The target was a HicB-like antitoxin domain-containing protein from an unclassified member of the Desulfobacteraceae.

Target sequence: MLQNYPVNIIPDENSTVIACFPDVPEAMTVGTDEANALEWAQDALVVALSSYMDDRRDIPEPSFPEPGQKTVPLPSSFAVKLKIYQTKHHQIIKEAA

Starting antibody Fv, with heavy chain (HC) and light chain (LC) each numbered sequentially: VH: EVQLQESGPSLVKPSQTLSLTCSVTGDSNEFTSYSWIRKFPGNKLEYMGYIYYSGNTNYHPSLKSRISITRDTSKNQYYLQLNSVTTEDTATYYCARYIYDYWGQGTSVTVSS VL: DIVLTQSPATLSVTPGDSVSLSCRASQSVFNQLHWYQQKSHESPRLLIKYATTLMSGIPSRFSGSGSGTDFTLSINSVETEDFGMYFCQQDFASPYTFGGGTKLEIK

Modelled complex:
């Protein structure tokens, strides 16, 4: 659920590769090639989602991967923390409504 | 209530190693990163490098041969080591948490004989 | 390196004026552009993250706009505590870089 986010790998004009997350627009990075971009993509994703928690925002859930998309896993301990946060956050929204 | 505080020498001689410590207190997000940033005379800010929660580091290319950023997670401390300093390394040094929403007070370092 | 060019270098205004500060990137940074204020003898303070998101505790007279290469920090009705340096910063591509700053000063 909050574990594997689809990532788009987009060639750039400068012989570089952009990794971006459709579900988490703040999580973008560039690499020298696909492997390099994916290497940095997990760090970018984790830090961006951590910022959602700091802002007390609803965590964007990962979409189902479309053909041609790769996925980036969250570290297991972070995924647990994110799930606990999201559960509490949904309780707060539900009670306020 | 997250607080960052830099500590270390205020005067370093040329060719020596500058060593600074960033002490973090309060509720810190263990899945974040910490950066070292310096401000030169003339109000120019330079991003020196960072260390992710994973232990991965990224350094400014111009500093890569002489910089080291490390951490002690049990003490919640982050360390900057800059080797072979010159007078051009005279600056105020800051540590900051990603997305730079918490900054230390800064520590002024002068490199002089 | 992605160069961030801030203009004007100095902006002299009277309290109550509304102002706009510009940051132009040498290539697209999408929305990964952040704005900081730094007053004399203080640490930088984050005002706006991701081009438009106002940080908690920052007065609503501050706002950010733009994407890609052209970004603007706006201050509606400048107050005396707003005078100081303003920097933009990108974290899209390594090395992360800061703009040269805009000094907001009293006329």
């Amino acid at each position: 659920m909050l574990q594997n986010y689809p990532v788009n790998i987009i060639p750039d004009e400068n012989s570089t590769v952009i990794a971006c997350f459709p579900d988490v627009p703040e999580a973008m990075t560039v690499g020298t090639d696909e492997a390099n971009a994916l290497e940095w993509a997990q760090d970018a994703l984790v830090v961006a989602l951590s910022s959602y928690m700091d802002d007390r925002r609803d965590i964007p859930e990962p979409s189902f991967p479309e053909p041609g998309q790769k996925t980036v896993p969250l570290p297991s301990s972070f995924a647990v923390k994110l799930k606990i946060y999201q559960t509490k956050h949904h309780q707060i929204i539900k009670e306020a409504a | 209530e997250v607080q960052l505080q830099e500590s270390g020498p205020s005067l370093v001689k040329p060719s020596q190693t500058l060593s600074l410590t960033c002490s973090v207190t309060g509720d810190s997000n263990e899945f974040t990163s910490y950066s070292w940033i310096r401000k030169f005379p003339g109000n120019k800010l330079e991003y020196m490098g960072y260390i992710y929660y994973s232990g991965n580091t990224n350094y400014h290319p111009s500093l890569k041969s002489r910089i080291s950023i490390t951490r002690d997670t049990s003490k919640n401390q982050y360390y900057l080591q800059l080797n072979s300093v010159t007078t051009e390394d005279t600056a105020t040094y800051y540590c900051a948490r990603y997305i730079y929403d918490y900054w230390g007070q800064g520590t002024s370092v002068t490199v002089s004989s | 390196d992605i160069v961030l060019t801030q203009s004007p270098a100095t902006l002299s205004v009277t309290p109550g004026d509304s102002v706009s500060l510009s940051c132009r990137a040498s290539q697209s940074v999408f929305n990964q552009l952040h704005w900081y204020q730094q007053k004399s003898h203080e640490s930088p303070r984050l005002l706006i993250k991701y081009a438009t998101t106002l940080m908690s505790g920052i007065p609503s007279r501050f706002s950010g706009s733009g994407s890609g290469t052209d970004f603007t920090l706006s201050i509606n009705s400048v107050e005396t505590e707003d005078f100081g340096m303003y920097f933009c910063q990108q974290d899209f591509a390594s090395p992360y870089t800061f703009g040269g700053g805009t000094k907001l000063e009293i006329k």

All structures and effects here came from comparing computed models, and none was measured.

## Mutant 1: LC F30V

In the starting design, our initial reference, LC Phe30 in CDR-L1 lay against Ile18 and Met28 on the target's strands. As I read the prediction, F30V was a non-event for binding. Valine kept Met28 and lost Ile18, so the ring's extra reach apparently counted for little. Phe30 stayed.

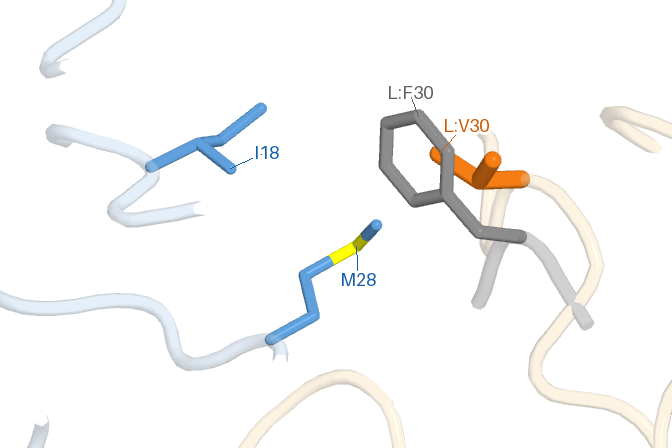
LC F30V beside target Ile18 and Met28, with the old side chain gray, the new one orange and target residues blue. In every panel, a dashed line is a polar contact in that particular model; a bond that most other predictions lack is treated as absent in the text.

## Mutant 2: HC Y98W

HC Tyr98 in CDR-H3 rested on Val47, in a target helix. What Y98W did to predicted binding was leave it much as it was. Tryptophan covered the same valine and found no new partner, probably because tyrosine already supplied enough surface. The change was dropped.

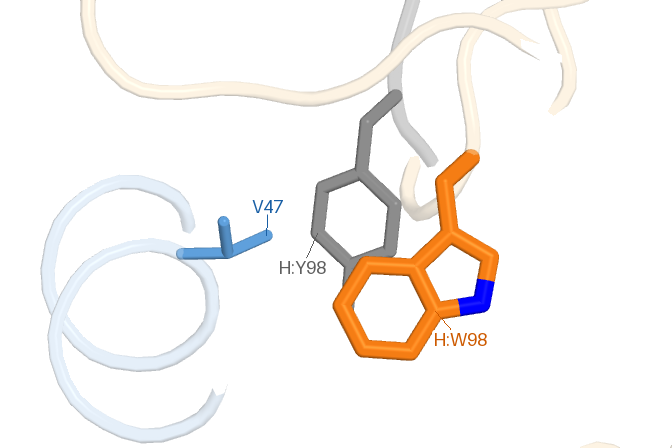
HC Y98W with target Val47.

## Mutant 3: HC N56H

HC Asn56 in CDR-H2 only grazed the target's Asp43. The modelled complex bearing N56H was likely no different in strength from the reference. Histidine did hydrogen-bond to Asp43 and lean on target Trp40, but these additions brought no evident advantage, and Asn56 remained.

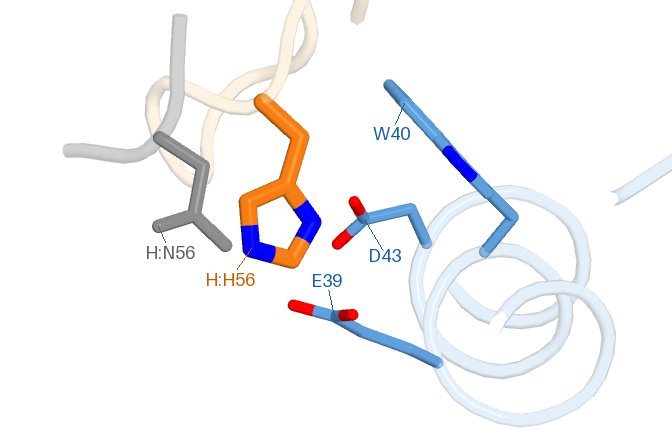
HC N56H near target Glu39, Trp40 and Asp43.

## Mutant 4: HC Y52F

HC Tyr52, also in CDR-H2, lay across target Trp40, Asp43 and Val47. I took Y52F to be neutral for predicted binding. Phenylalanine stayed against Asp43 and exchanged Trp40 and Val47 for Val46, suggesting that a ring could settle on this helix without the hydroxyl. The reference kept its tyrosine.

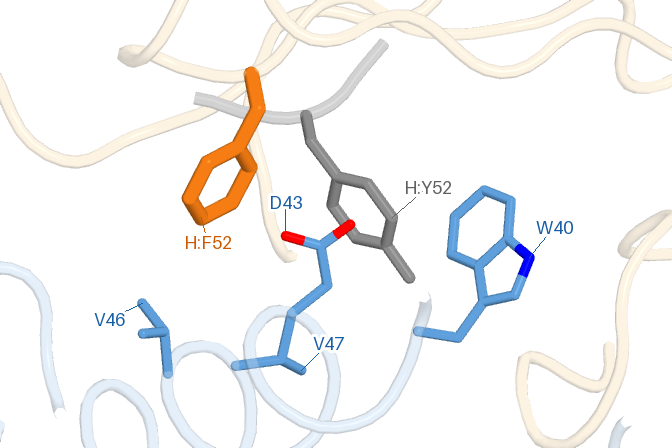
HC Y52F among target Trp40, Asp43, Val46 and Val47.

## Mutant 5: HC S54N

HC Ser54 in CDR-H2 made only glancing contact with target Asp43. The computed effect of S54N was to weaken binding, and it was rejected. Asparagine was just as marginal against Asp43, so the contacts did not explain the loss. Perhaps the loop accommodated a small residue more easily.

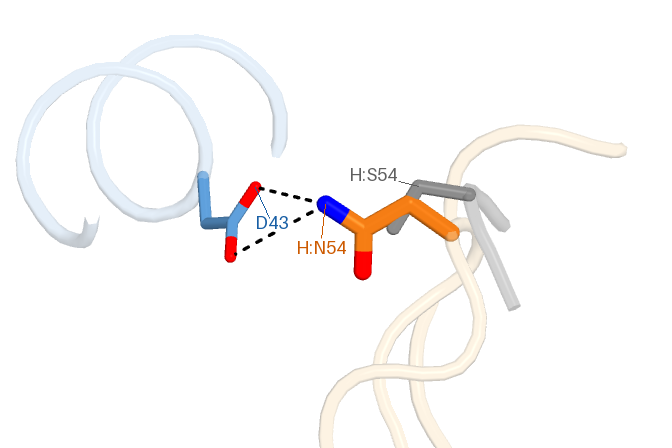
HC S54N next to target Asp43.

## Mutant 6: LC Q32W

LC Gln32 in CDR-L1 lay against target Met28 and hydrogen-bonded to its backbone. With Q32W, the complex was predicted to be looser than with the reference, so Gln32 stayed.

Tryptophan spread over target Glu26, Ala27 and Met28 without that hydrogen bond. Meanwhile, LC Phe30 came off target Met28, LC Phe92 off Val30 and HC Asn58 off Trp40, and LC Lys49 ended up near the like charge of target Arg57. I suspect the bulky, rigid ring shifted the whole fit.

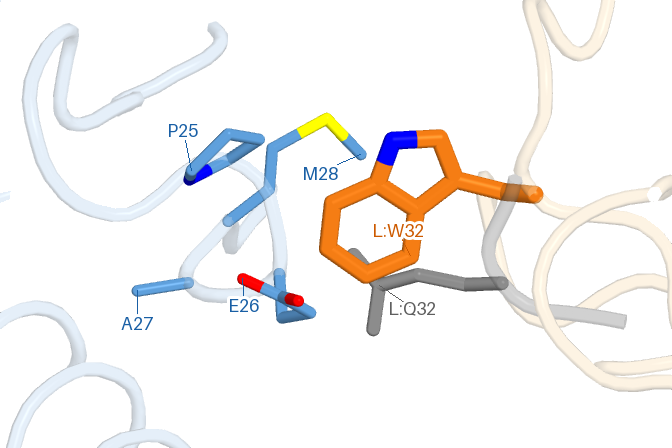
LC Q32W against target Pro25, Glu26, Ala27 and Met28.

## Mutant 7: HC F31K

HC Phe31 in CDR-H1 nestled against Ser77, Phe78 and Lys81, a helical stretch late in the target's chain. To my eye, F31K was a large loss for predicted binding, and it was discarded. The antibody could no longer be placed reliably, so new contacts could not be read. Most likely, removing the ring beside Phe78 and bringing a positive charge near Lys81 undid an anchor.

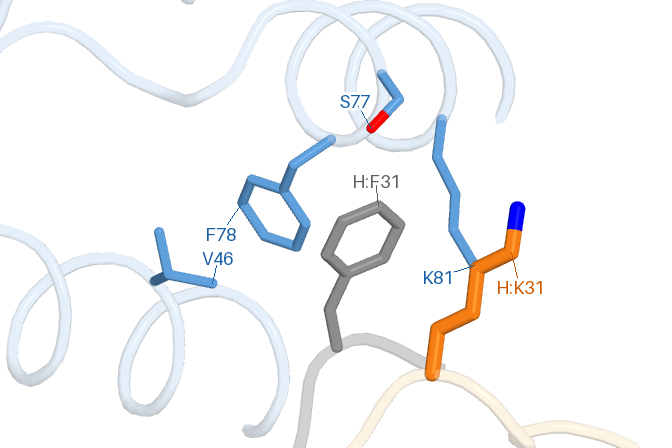
HC F31K laid onto the earlier design's pose, with target Val46, Ser77, Phe78 and Lys81.

## Mutant 8: HC E30A and LC Y50K

HC Glu30 in CDR-H1 just brushed target Lys81, while LC Tyr50 in CDR-L2 rested on Glu26 in a target loop. Together, E30A and Y50K weakened predicted binding, and neither was kept. The model settled on no dependable arrangement. Losing a charge complementary to Lys81 or the ring over Glu26 could have mattered, but I could not separate them.

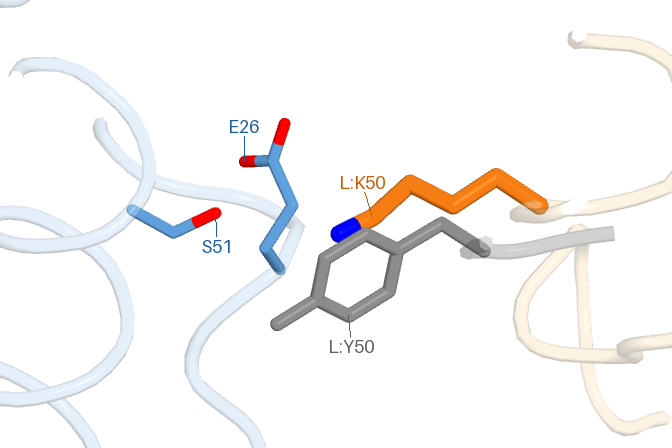
LC Y50K with target Glu26 and Ser51.

## Mutant 9: LC Q32M

This mutant returned to LC Gln32, with its packing and backbone hydrogen bond at target Met28. The modelled complex bearing Q32M was likely tighter than the reference, and this mutant took its place.

Methionine gave up the hydrogen bond and only skimmed target Glu26 and Met28. The gains appeared elsewhere, as HC Asn29 met target Asp54 and LC Ala93 met target Val30. Since both methionine and tryptophan lacked the bond, I inferred that shape decided the matter, with a slim, flexible chain letting its neighbors settle.

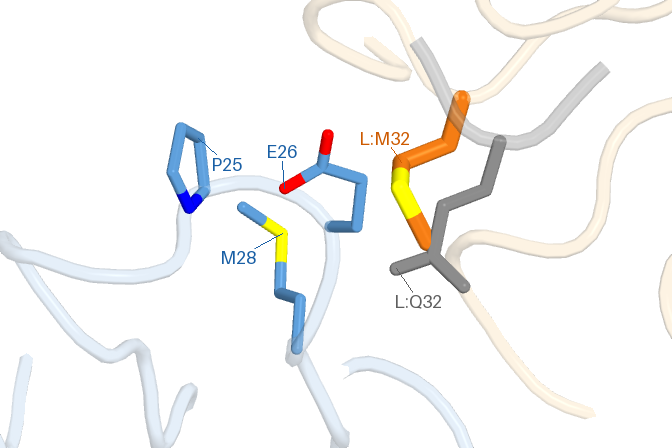
LC Q32M near target Pro25, Glu26 and Met28.

## Mutant 10: HC F31L and HC Y98S

In the new reference, HC Phe31 contacted target Val46, Phe78 and Lys81, and its backbone hydrogen-bonded to Ser50. HC Tyr98 still covered target Val47. The way I saw it, F31L with Y98S was a severe loss for predicted binding, and both were dropped. No trustworthy docking emerged. Removing both rings probably stripped too much hydrophobic surface, though leucine's share of the blame was unknown.

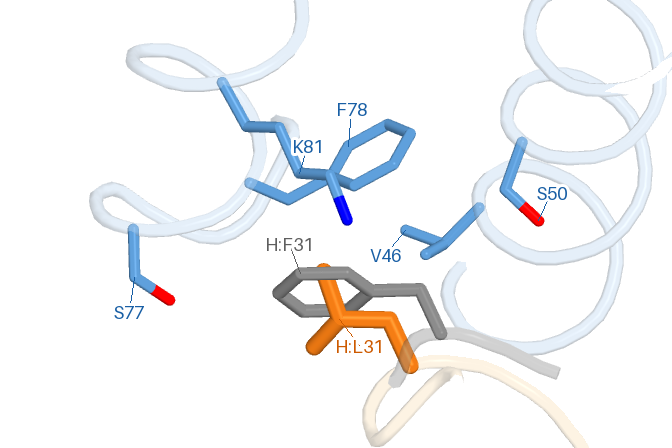
HC F31L laid onto the earlier design's pose, with target Val46, Ser50, Ser77, Phe78 and Lys81.

## Mutant 11: LC A93K

LC Ala93 in CDR-L3 touched Val30 on a target strand. What A93K did to predicted binding was strengthen it, and it joined Q32M in the reference. Lysine preserved the Val30 contact and added a salt bridge to target Asp12. Its hydrocarbon stem and charged tip seemed well matched to a hydrophobic patch with an acidic rim.

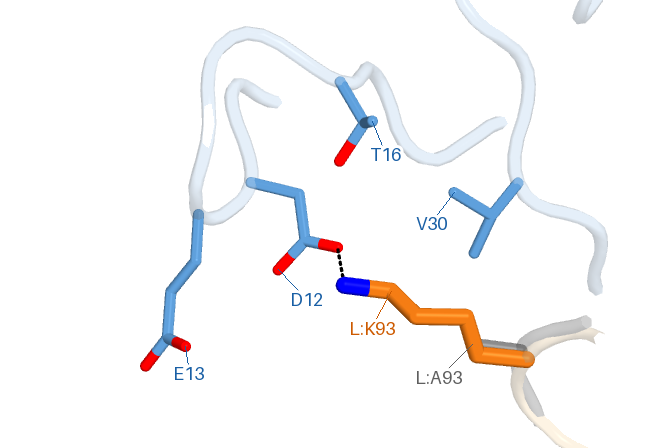
LC A93K with target Asp12, Glu13, Thr16 and Val30.

## Mutant 12: HC N56Y

By now, HC Asn56 leaned on target Trp40 and hydrogen-bonded to Asp43. The complex bearing N56Y was predicted to be far looser than the reference, which stood. Tyrosine held on to Trp40 but lost the bond to Asp43. Histidine had made that bond and been tolerated, so the trouble was probably a missing partner for the carboxylate rather than a ring as such.

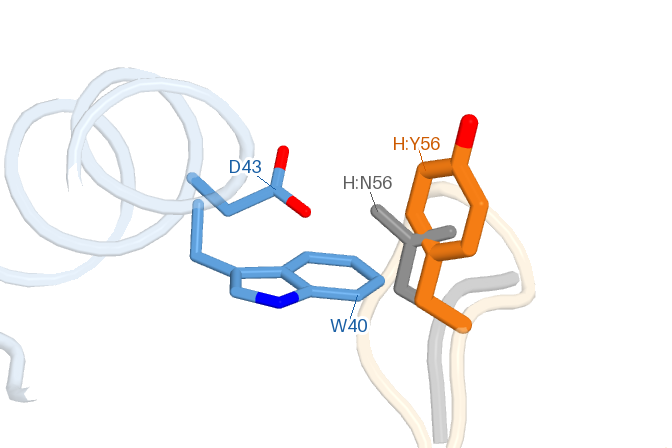
HC N56Y beside target Trp40 and Asp43.

## Mutant 13: HC N56R and HC D101K

HC Asn56 again started out against target Trp40 and Asp43, whereas HC Asp101 in CDR-H3 had no consistent target contact. I read N56R with D101K as a gain for predicted binding, and both entered the reference.

Arginine formed a salt bridge with target Asp43 and lay along Glu39 and Trp40. HC Tyr50 and HC Asn58 also closed onto Trp40, although HC Asn29 lost a hydrogen bond to target Asp54. HC Lys101 found no lasting partner. Arginine offered the more visible explanation, but D101K could have altered the loop or the attraction to an acidic surface, and neither was tested alone.

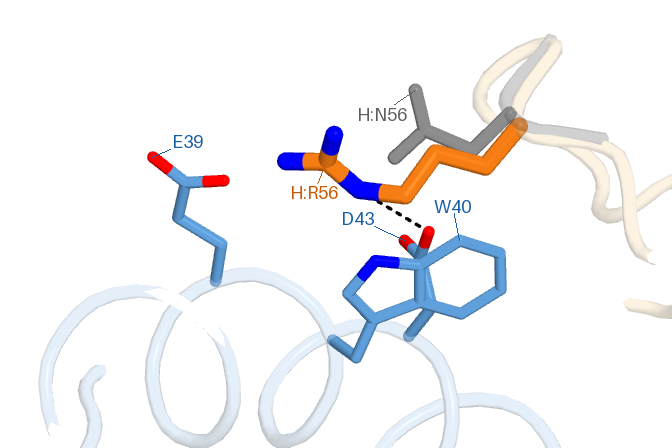
HC N56R with target Glu39, Trp40 and Asp43.

## Mutant 14: HC Y53F and LC Y50R

HC Tyr53 in CDR-H2 covered target Asp43, Val46 and Val47 and hydrogen-bonded to Asp43. LC Tyr50 lay on target Glu26. Y53F with Y50R left computed binding about where it was, and neither was adopted. Phenylalanine kept the packing without the bond, while arginine lay against Glu26 without forming a salt bridge. The hydroxyl looked dispensable, unless opposing effects had cancelled.

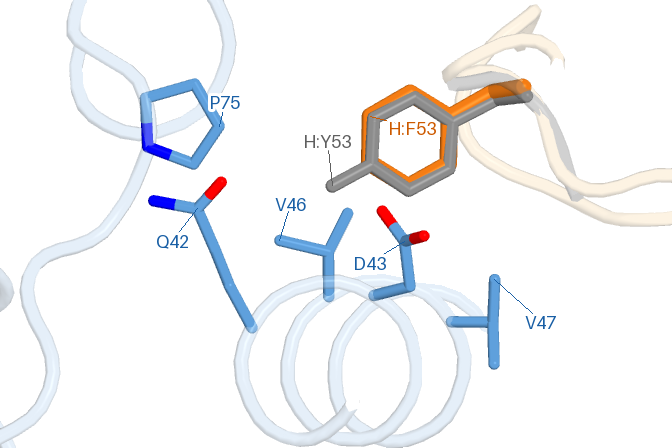
HC Y53F among target Gln42, Asp43, Val46, Val47 and Pro75.

## Mutant 15: LC Q27Y

LC Gln27 in CDR-L1 was at the fringe of contact with target Glu13. The modelled complex bearing Q27Y was likely no tighter or looser than the reference. Tyrosine hydrogen-bonded to target Asp12, and LC Lys93 picked up a salt bridge with Glu13. Such peripheral bonds may do little more than replace water. Gln27 was retained.

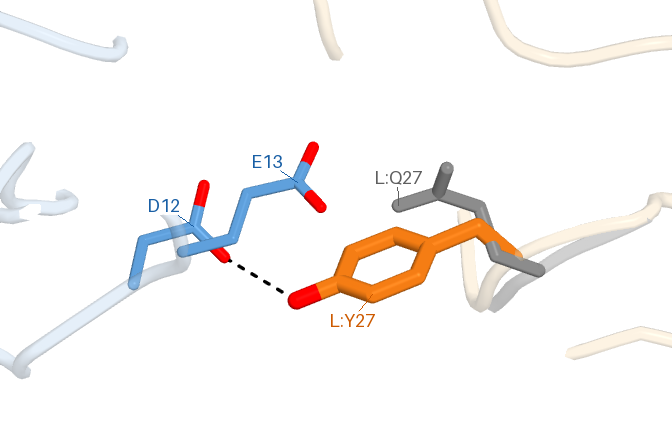
LC Q27Y near target Asp12 and Glu13.

## Mutant 16: HC Y52N and HC Y53Q

HC Tyr52 and Tyr53 together covered target Trp40, Asp43, Val46 and Val47, with Tyr53 hydrogen-bonded to Asp43. In my view, Y52N with Y53Q was a heavy loss for predicted binding, and the reference was unchanged.

HC Asn52 contacted and hydrogen-bonded to Asp43, but HC Gln53 only skirted target Gln42, Val46 and Pro75. HC Asn29 and Phe31 lost their bonds to target Ser50, and Phe31 left Val46. New contacts from HC Tyr98 to target Ser50 and LC Lys49 to Ser51 did not compensate. Phenylalanine had been tolerated at each position, so the lost rings were the likely cause.

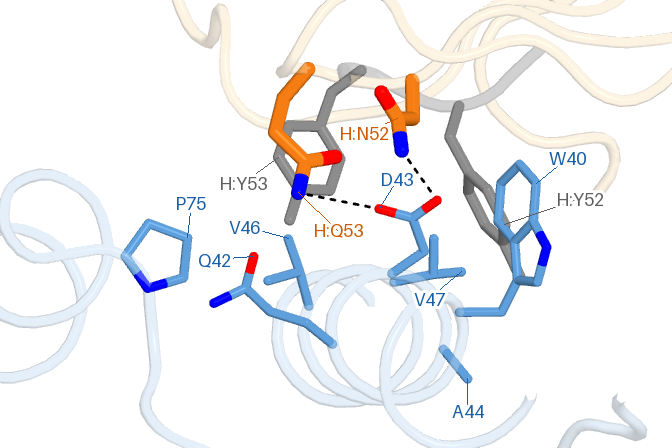
HC Y52N and Y53Q with target Trp40, Gln42, Asp43, Ala44, Val46, Val47 and Pro75.

## The design and its target

The best design was mutant 13, carrying LC Q32M, LC A93K, HC N56R and HC D101K. Its interface was modelled with confidence, and it was predicted to bind far better than the start.

Final sequence: VH: EVQLQESGPSLVKPSQTLSLTCSVTGDSNEFTSYSWIRKFPGNKLEYMGYIYYSGRTNYHPSLKSRISITRDTSKNQYYLQLNSVTTEDTATYYCARYIYKYWGQGTSVTVSS VL: DIVLTQSPATLSVTPGDSVSLSCRASQSVFNMLHWYQQKSHESPRLLIKYATTLMSGIPSRFSGSGSGTDFTLSINSVETEDFGMYFCQQDFKSPYTFGGGTKLEIK

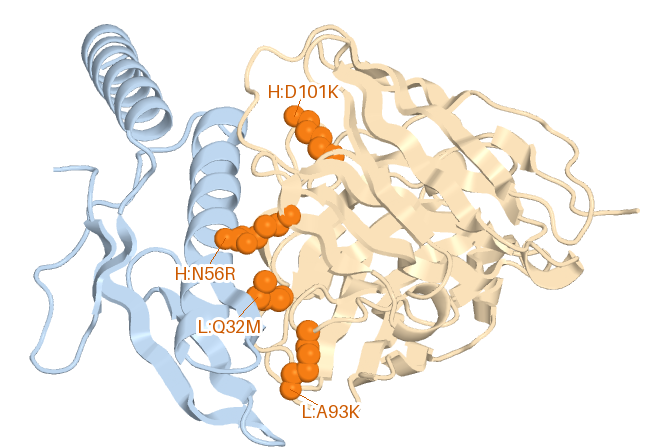
The whole final complex, with the target pale blue, the binder pale orange and side chains that differ from the start as orange spheres.

Above all, the predictions favored aromatic cover for the target's helices: HC Phe31 against Val46, Ser77, Phe78 and Lys81, and HC Tyr52, Tyr53 and Tyr98 over the surface from Trp40 to Val47. Swapping one ring for another was tolerated at HC 52, 53 and 98.

Around that core, they favored positive or hydrogen-bonding partners for the target's acids. Asp43 was served by HC Arg56 and little Ser54, and Asp12 by LC Lys93. HC Arg97 and framework LC Lys49 paired with target Asp54 and Asp55, though neither was varied. On the target's strands, the preference was for well-fitting hydrophobic side chains, with flexible LC Met32 beside Phe30 at Met28, and LC Phe92 across Ile18, Met28 and Val30.

The models argued against lysine at HC 31, removing the HC rings in pairs, tryptophan at LC 32, asparagine at HC 54, and a residue at HC 56 that leaves target Asp43 unpaired. Extra polar contacts were not enough in themselves: the favored designs added charge complementarity while keeping the aromatic core seated.